# Side-chain swaps in a nanobody against an MPN domain protein

Target, an MPN domain-containing protein from Chloroflexota: MSTLRLHLSAALRAALEAEARQGAPNEVCGVLGGIWRGAIGYATCHIAVPNIAPTPQTHFVMDHGVMVAAIEALERARRDLIGVYHSHPCSAPIPSPADLAACAWIATPYLIIGYAATQPTLAAWLLNGATFTHLLLI

Starting binder, a 118-residue nanobody (VHH): QVQLVESGGGLVQAGGSLRLSCAASGSTSSINNMGWYRQAPGKQRDFLAVINRGGITIYADSVKGRFTISRDNAKNTAYLQMNSLKVEDTAVYYCAAIVSGVRVRLYWGQGTQVTVSS

Co-folded model of the target and the binder:
Amino acid sequence: MSTLRLHLSAALRAALEAEARQGAPNEVCGVLGGIWRGAIGYATCHIAVPNIAPTPQTHFVMDHGVMVAAIEALERARRDLIGVYHSHPCSAPIPSPADLAACAWIATPYLIIGYAATQPTLAAWLLNGATFTHLLLI
Amino acid sequence: QVQLVESGGGLVQAGGSLRLSCAASGSTSSINNMGWYRQAPGKQRDFLAVINRGGITIYADSVKGRFTISRDNAKNTAYLQMNSLKVEDTAVYYCAAIVSGVRVRLYWGQGTQVTVSS
């Protein structure tokens, strides 16, 4: 079996970085759309979902009704849900203990946009039981 | 494949209570979120409440304090306790589940009617 990988189109990468910068100091979040081909998820679009966490600078909670509507919109457009994303406006794209406690997306790509420095860094993860493992981002 | 079956709907007087159940069957080990929605005739579907595998819950403002979602992972069943029902709560209530994995899937139940009479 091929190793699971996530591919971001250049346009999507730019859009996610822009959304994350504009949302700072709050975390932003949403869903990634595209097409699965074998073990590679080709993400080409996103749908932003409001972060309704009480402390949005360090936590995210997706507005669930909007998230389900976004998933349905992808289905109507004959697109796959490739993964979910959120931002770390002041830190590296590494899952926090809060991310681990809140995440229920088993075996679904989990993309983080991090701003530990001026230029953003992106990293992808899979929840494997109680831990996140690094997912190859290509 | 996951199948969702709602039960517990019916006719109730305003101020009363009902408890809805949503039993999931099939490939249930990957169910991420289970949630409740409703749709009244001529209206858009409204989100009510969701609970994830870890027990985190989210409620719509319109039902906060009156409705409680819970989940029994061993039975693959979600519940919606509805108290202080109003005529405006009359709708078909739908269960939904998100099954996580490489191919994320959203499943819907058939719906159960709740009618609140004044």

The target site includes a helical face bearing His64, Val68, Ile71 and Glu72, the strand residues Trp36, Asp80 and Leu81, and a loop from Ala104 to Pro109. The nanobody meets it with CDR3, parts of CDR1 and CDR2, and its framework. Numbering is sequential along each chain and follows no antibody scheme.

All structures and binding effects here are computed, and none has been measured. Each design is compared with the parent, meaning the best design so far.

## 1. What does V102G do?

The swap is predicted to impair binding. In CDR3, Val102 rests against target Leu4 and Trp36, and its backbone hydrogen-bonds to that tryptophan. Glycine keeps no lasting contact, probably because it removes the packing surface and loosens the loop. The starting design remains the parent.

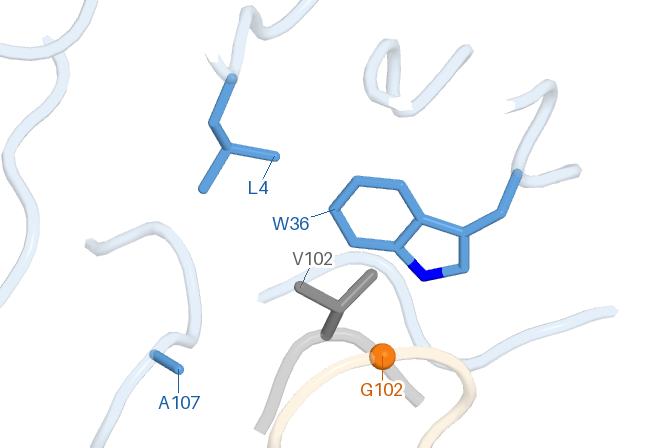
V102G beside target Leu4, Trp36 and Ala107, with the old side chain gray, the new one orange and target residues blue. The close-ups each come from a single predicted structure, whose polar contacts are dashed; only those that persist from model to model count as bonds in the text.

## 2. How does S100A/L106I fare?

Predicted binding is weaker. In CDR3, Ser100 lies against target Trp105 and hydrogen-bonds to the backbone of target Ile106, which alanine, lacking a hydroxyl, only grazes. Isoleucine at binder position 106 keeps target Val68 and Ile71 but loses Glu72, while binder Val104 loses target Thr108. Either swap could be responsible.

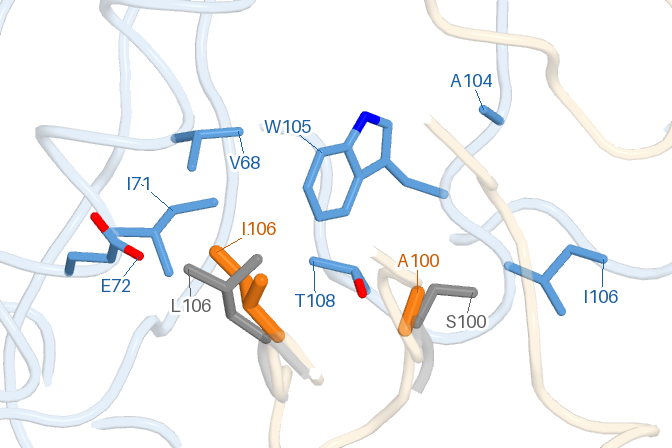
S100A/L106I near target Val68, Ile71, Glu72, Trp105 and Ile106.

## 3. What follows from N32Y/R103S?

The result is a large predicted loss. Tyrosine in CDR1 reaches target Trp105 but gives up asparagine's hydrogen bond to the backbone of target Ala104. In CDR3, serine loses arginine's salt bridge to target Asp80 and most of its contact with Trp36. Losing that charge pair is a plausible cause, though it is not tested alone.

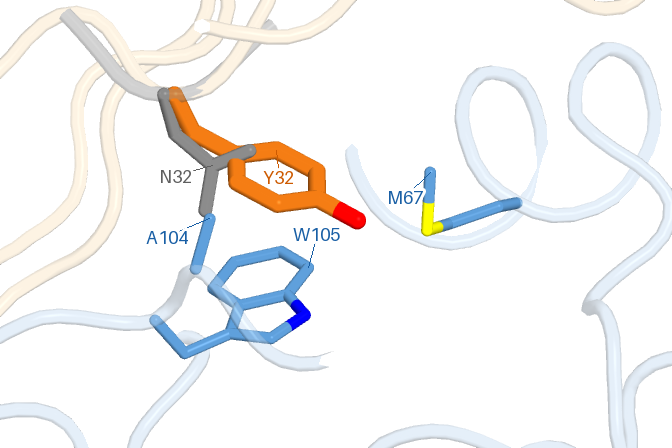
N32Y beside target Met67, Ala104 and Trp105.

## 4. What happens with I98Y/S100N?

This design is predicted to bind far more weakly. The parent's Ile98 and Ser100 both lean on target Trp105. Larger replacements may crowd this part of CDR3, but the variant cannot be placed reliably, so its contacts are unknown.

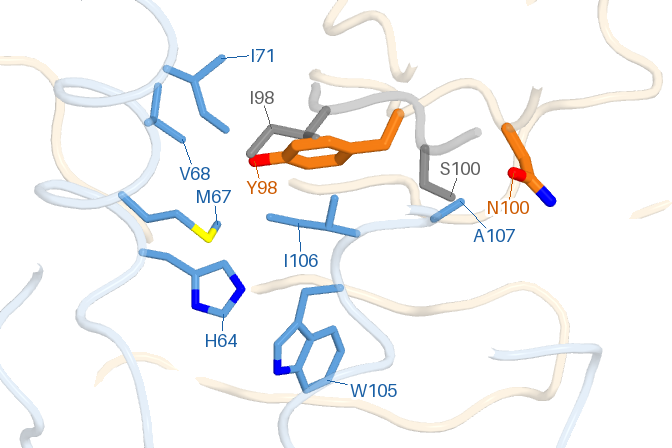
I98Y/S100N among target His64, Met67, Ile71 and Trp105.

## 5. How does R53H/L106F compare?

Predicted binding is greatly reduced. Arg53 in CDR2 has no stable target partner in the parent, whereas binder Leu106 fits against target Val68, Ile71 and Glu72. A rigid phenyl ring may suit that helical patch poorly, although no dependable complex emerges to show it.

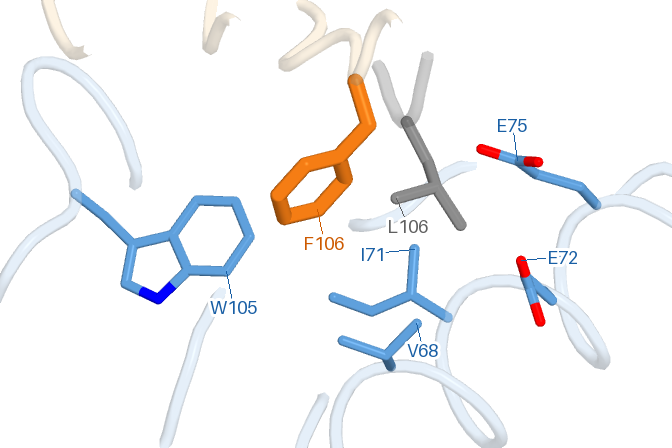
L106F against target Val68, Ile71, Glu72 and Glu75.

## 6. What comes of S100I/V104I?

The pair is predicted to impair binding severely, and the nanobody's position becomes uncertain. Isoleucine removes the hydroxyl of binder Ser100 beside the target loop. It also adds bulk where binder Val104 nestles among target Leu81, Trp105 and Thr108. Extra hydrophobic surface may simply not fit here.

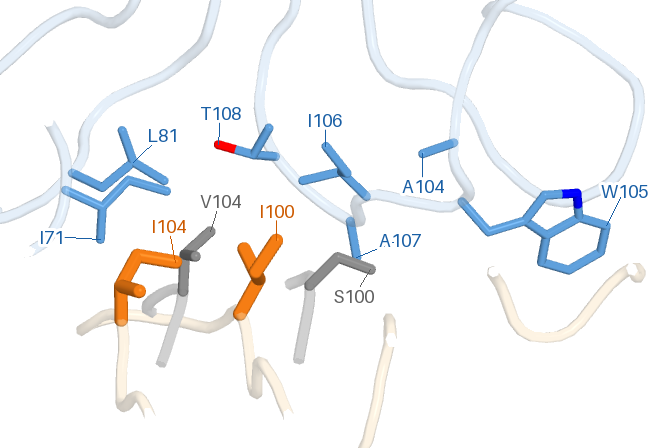
S100I/V104I near target Leu81, Trp105, Ile106 and Thr108.

## 7. What is the effect of S100M/L106R?

Predicted binding is much weaker, with no trustworthy arrangement of the complex. Methionine replaces the binder's small, hydrogen-bonding Ser100, and arginine brings charge to a position facing the nonpolar target Val68 and Ile71. Either could disturb CDR3.

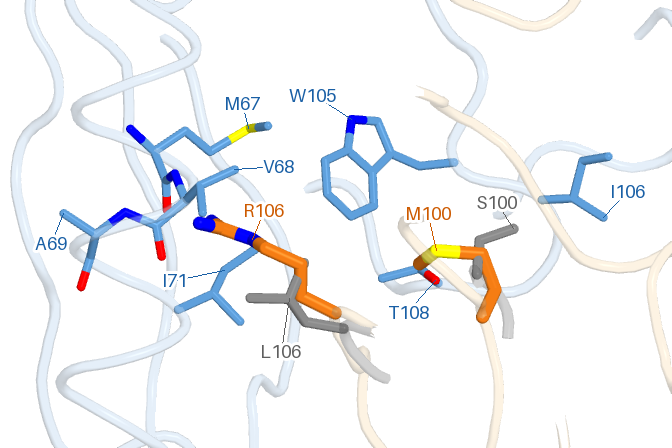
S100M/L106R laid onto the parent's pose, near target Val68, Ile71, Trp105 and Ile106.

## 8. Where does I58P/G101R lead?

It leads to a predicted loss, and the nanobody shifts. Binder Gly101 hydrogen-bonds through its backbone to target Ile106 and Thr108, while arginine finds no lasting partner. In CDR2, position 58 moves from target Val61 to Ala104 and Trp105. Fresh contacts form elsewhere, but framework Arg45 loses its salt bridge to target Glu72, and binder Val50 leaves target His64.

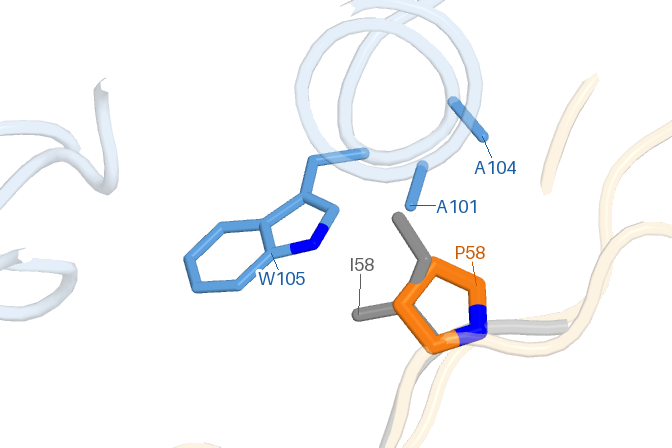
I58P near target Ala101, Ala104 and Trp105, with the old binder laid onto the new pose.

## 9. What does V50L/N52D change?

These CDR2 swaps bring a large predicted loss. The parent's Val50 sits against target His64, and its Asn52 just brushes target Ala102 and Ala104. Leucine may crowd the histidine, or aspartate may introduce an unpaired charge. The modelled complex is too uncertain to tell.

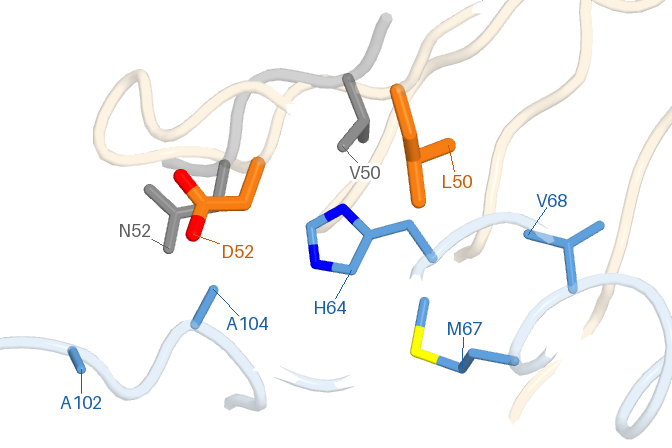
V50L/N52D beside target His64, Ala102 and Ala104.

## 10. How does V104Y fare?

Predicted binding is sharply reduced, and no reliable binding mode remains. Binder Val104 occupies a largely nonpolar recess lined by target Leu81, Trp105 and Thr108. As the only swap, tyrosine accounts for the result, probably because its ring is too large for the space.

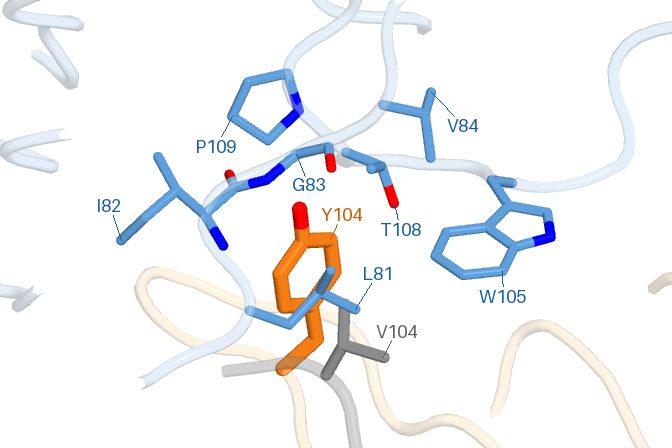
V104Y among target Leu81, Trp105, Thr108 and Pro109.

## 11. What happens with V102I/V104I?

The design is predicted to bind more weakly. Binder Ile102 retains the packing and backbone hydrogen bond with target Trp36 but loses Leu4. Binder Ile104 keeps valine's partners, target Leu81, Trp105 and Thr108. Such similar contacts explain little of the loss. The parent is still the starting design.

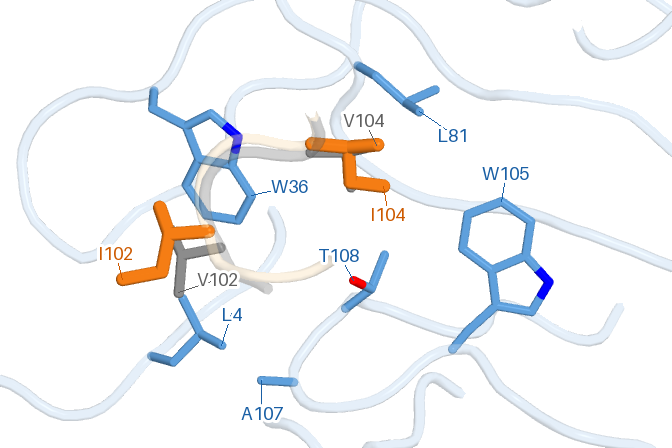
V102I/V104I near target Leu4, Trp36, Leu81 and Trp105.

## 12. What comes of N32Y/V102R?

The pair is predicted to improve binding, and this design becomes the parent. Binder Arg102 keeps valine's hold on target Trp36, loses Leu4, and adds hydrogen bonds to the target backbone at Gly38 and Ala107. Arginine plausibly suits the spot because its long stem can lie along a ring while its tip seeks a carbonyl.

Binder Tyr32 again trades the hydrogen bond to target Ala104 for contact with Trp105. Elsewhere, binder Ile98 gains target Met67 and Ile71, while framework Trp108 loses its hydrogen bond to target Glu72. Neither swap can be credited alone.

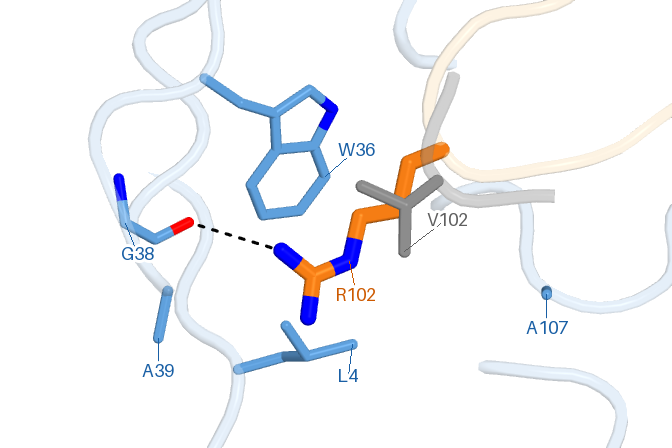
V102R beside target Trp36, Gly38 and Ala107.

## 13. What does V50A/V104Y do?

Predicted binding is far weaker than the new parent's, and the complex is poorly defined. Alanine trims the CDR2 side chain that touches target His64. Tyrosine again replaces the valine between target Leu81 and Trp105, a swap that caused a large predicted loss by itself in design 10 and is the likelier cause here.

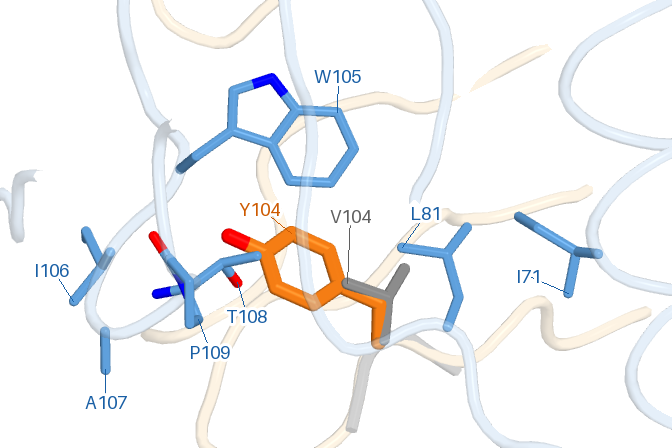
V104Y laid onto the parent's pose, among target Leu81, Trp105 and Thr108.

## 14. How does I58F/G101T compare?

It gives a large predicted loss, without a credible placement on the target. Phenylalanine enlarges the CDR2 residue that meets target Ile52 and Val61. Threonine adds a branched side chain where binder Gly101 runs close to target Ile106 and Thr108. This design cannot separate the effects.

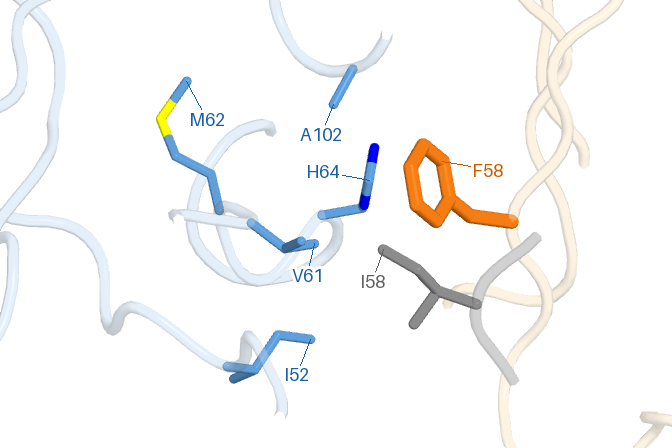
I58F near target Ile52, Val61, Met62 and His64.

## 15. What is the effect of I58Q?

Predicted binding is stronger, and the swap is carried forward. Binder Ile58 offers only nonpolar contact with target Ile52 and Val61. Glutamine keeps target Ile52, exchanges Val61 for His64, and hydrogen-bonds to the target backbone at Met62 and His64. The gain belongs to this swap, probably because an amide can satisfy backbone groups that a hydrocarbon cannot.

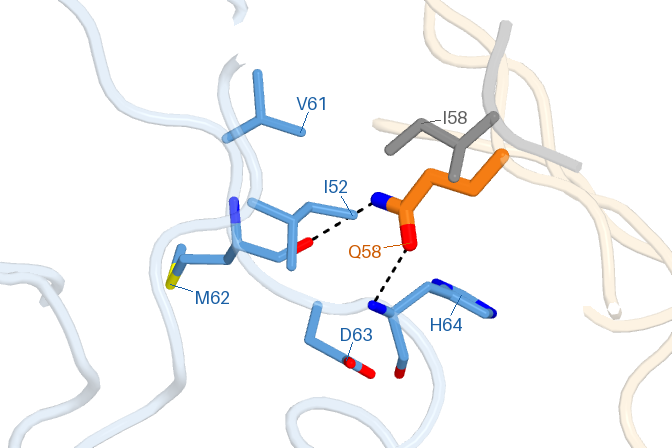
I58Q beside target Ile52, Val61, Met62 and His64.

## 16. What follows from G101T?

The swap is predicted to impair binding greatly. Binder Thr101 keeps the backbone hydrogen bond to target Thr108 but loses glycine's backbone pairing with target Ile106. New hydrogen bonds from binder Ser100 and Trp108 do not compensate. Glycine may allow a close approach or loop shape that other residues resist, which also fits designs 8 and 14. The parent stands.

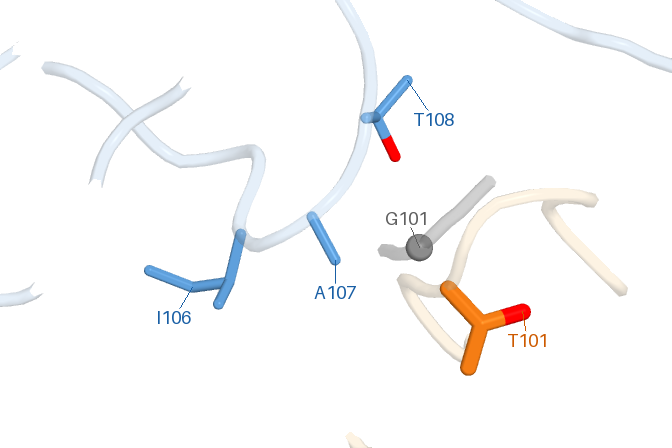
G101T next to target Ile106, Ala107 and Thr108.

## 17. Where does Y32N/V99T lead?

This design is predicted to bind more tightly and becomes the parent. Restoring binder Asn32 gives up contact with target Trp105 and recovers the hydrogen bond to the backbone of target Ala104. In CDR3, Thr99 lightly touches target Trp105, where valine had no persistent contact.

Binder Asn52 and Ile56 also settle against target Ala104 and Ala102, respectively, and contacts around target His64 rearrange. The recovered bond may help, but so may an effect of threonine on the loop.

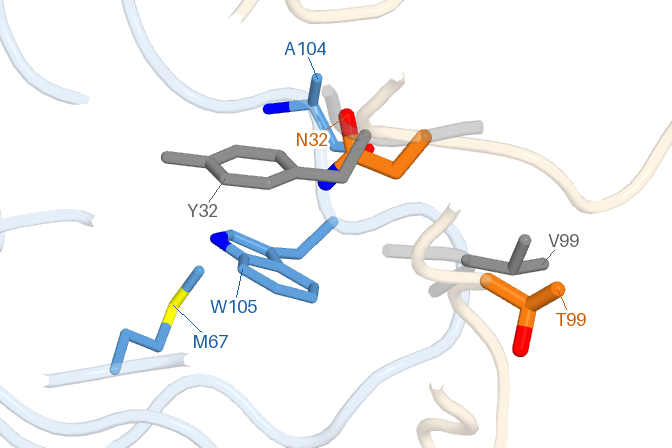
Y32N/V99T near target Met67, Ala104 and Trp105.

## 18. What does G101V/L106E change?

Predicted binding is heavily reduced, no convincing complex forms, and the parent is kept. Valine puts a branched side chain at binder position 101, much as threonine did. Glutamate replaces binder Leu106 beside the nonpolar target Val68 and Ile71 and the like-charged Glu72. Both swaps are plausible causes.

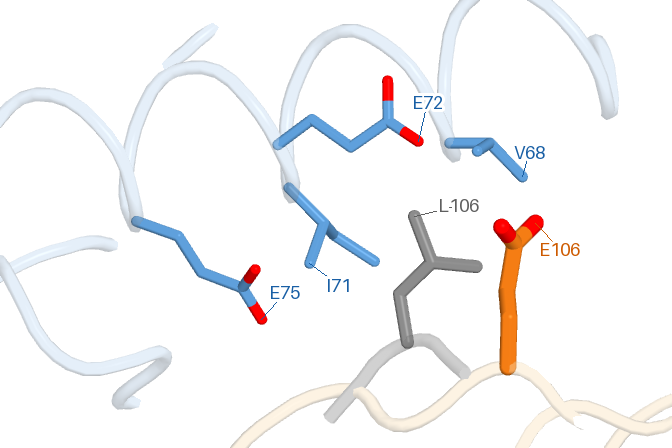
L106E facing target Val68, Ile71, Glu72 and Glu75.

## The resulting nanobody

The best overall is design 17, which carries I58Q/V99T/V102R and is predicted to bind far more tightly than the start.

Its sequence: QVQLVESGGGLVQAGGSLRLSCAASGSTSSINNMGWYRQAPGKQRDFLAVINRGGITQYADSVKGRFTISRDNAKNTAYLQMNSLKVEDTAVYYCAAITSGRRVRLYWGQGTQVTVSS

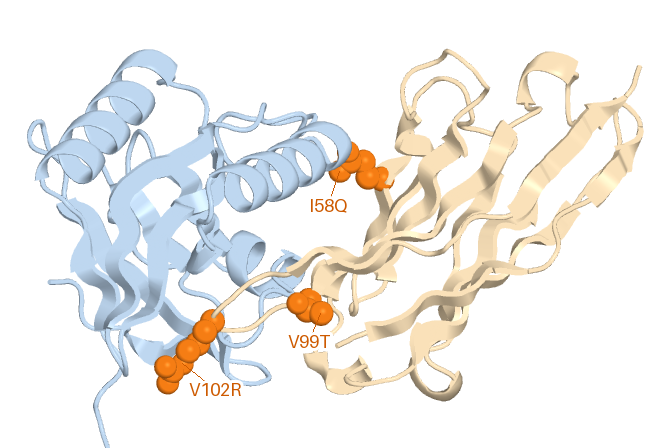
The final complex, with the target pale blue, the binder pale orange and the side chains of I58Q/V99T/V102R as orange spheres.

## What this target wants from a binder

The predictions favor a closely fitting CDR3 that hydrogen-bonds to the target's backbone. Single swaps give the clearest support to glycine at binder position 101, paired with target Ile106, and to compact valine at 104, between target Leu81 and Trp105. Binder position 102 appears to need a side chain that covers target Trp36, and arginine also reaches the backbone of target Gly38.

Paired swaps suggest, less firmly, keeping binder Ile98 and a small polar Ser100 by target Trp105, a positive Arg103 opposite target Asp80, and an aliphatic Leu106 on the target helix.

Outside CDR3, the predictions favor amides facing exposed backbone: binder Gln58 at target Met62 and His64, and possibly binder Asn32 at target Ala104. Framework Tyr37, Arg45, Phe47 and Trp108 line the target helix but are never varied.

The changes to avoid in the binder, by these predictions, are any side chain tried at 101, glycine at 102 and a bulky ring at 104. Larger residues at 100, and charged or aromatic ones at 106, also accompany large predicted losses, though always alongside another swap.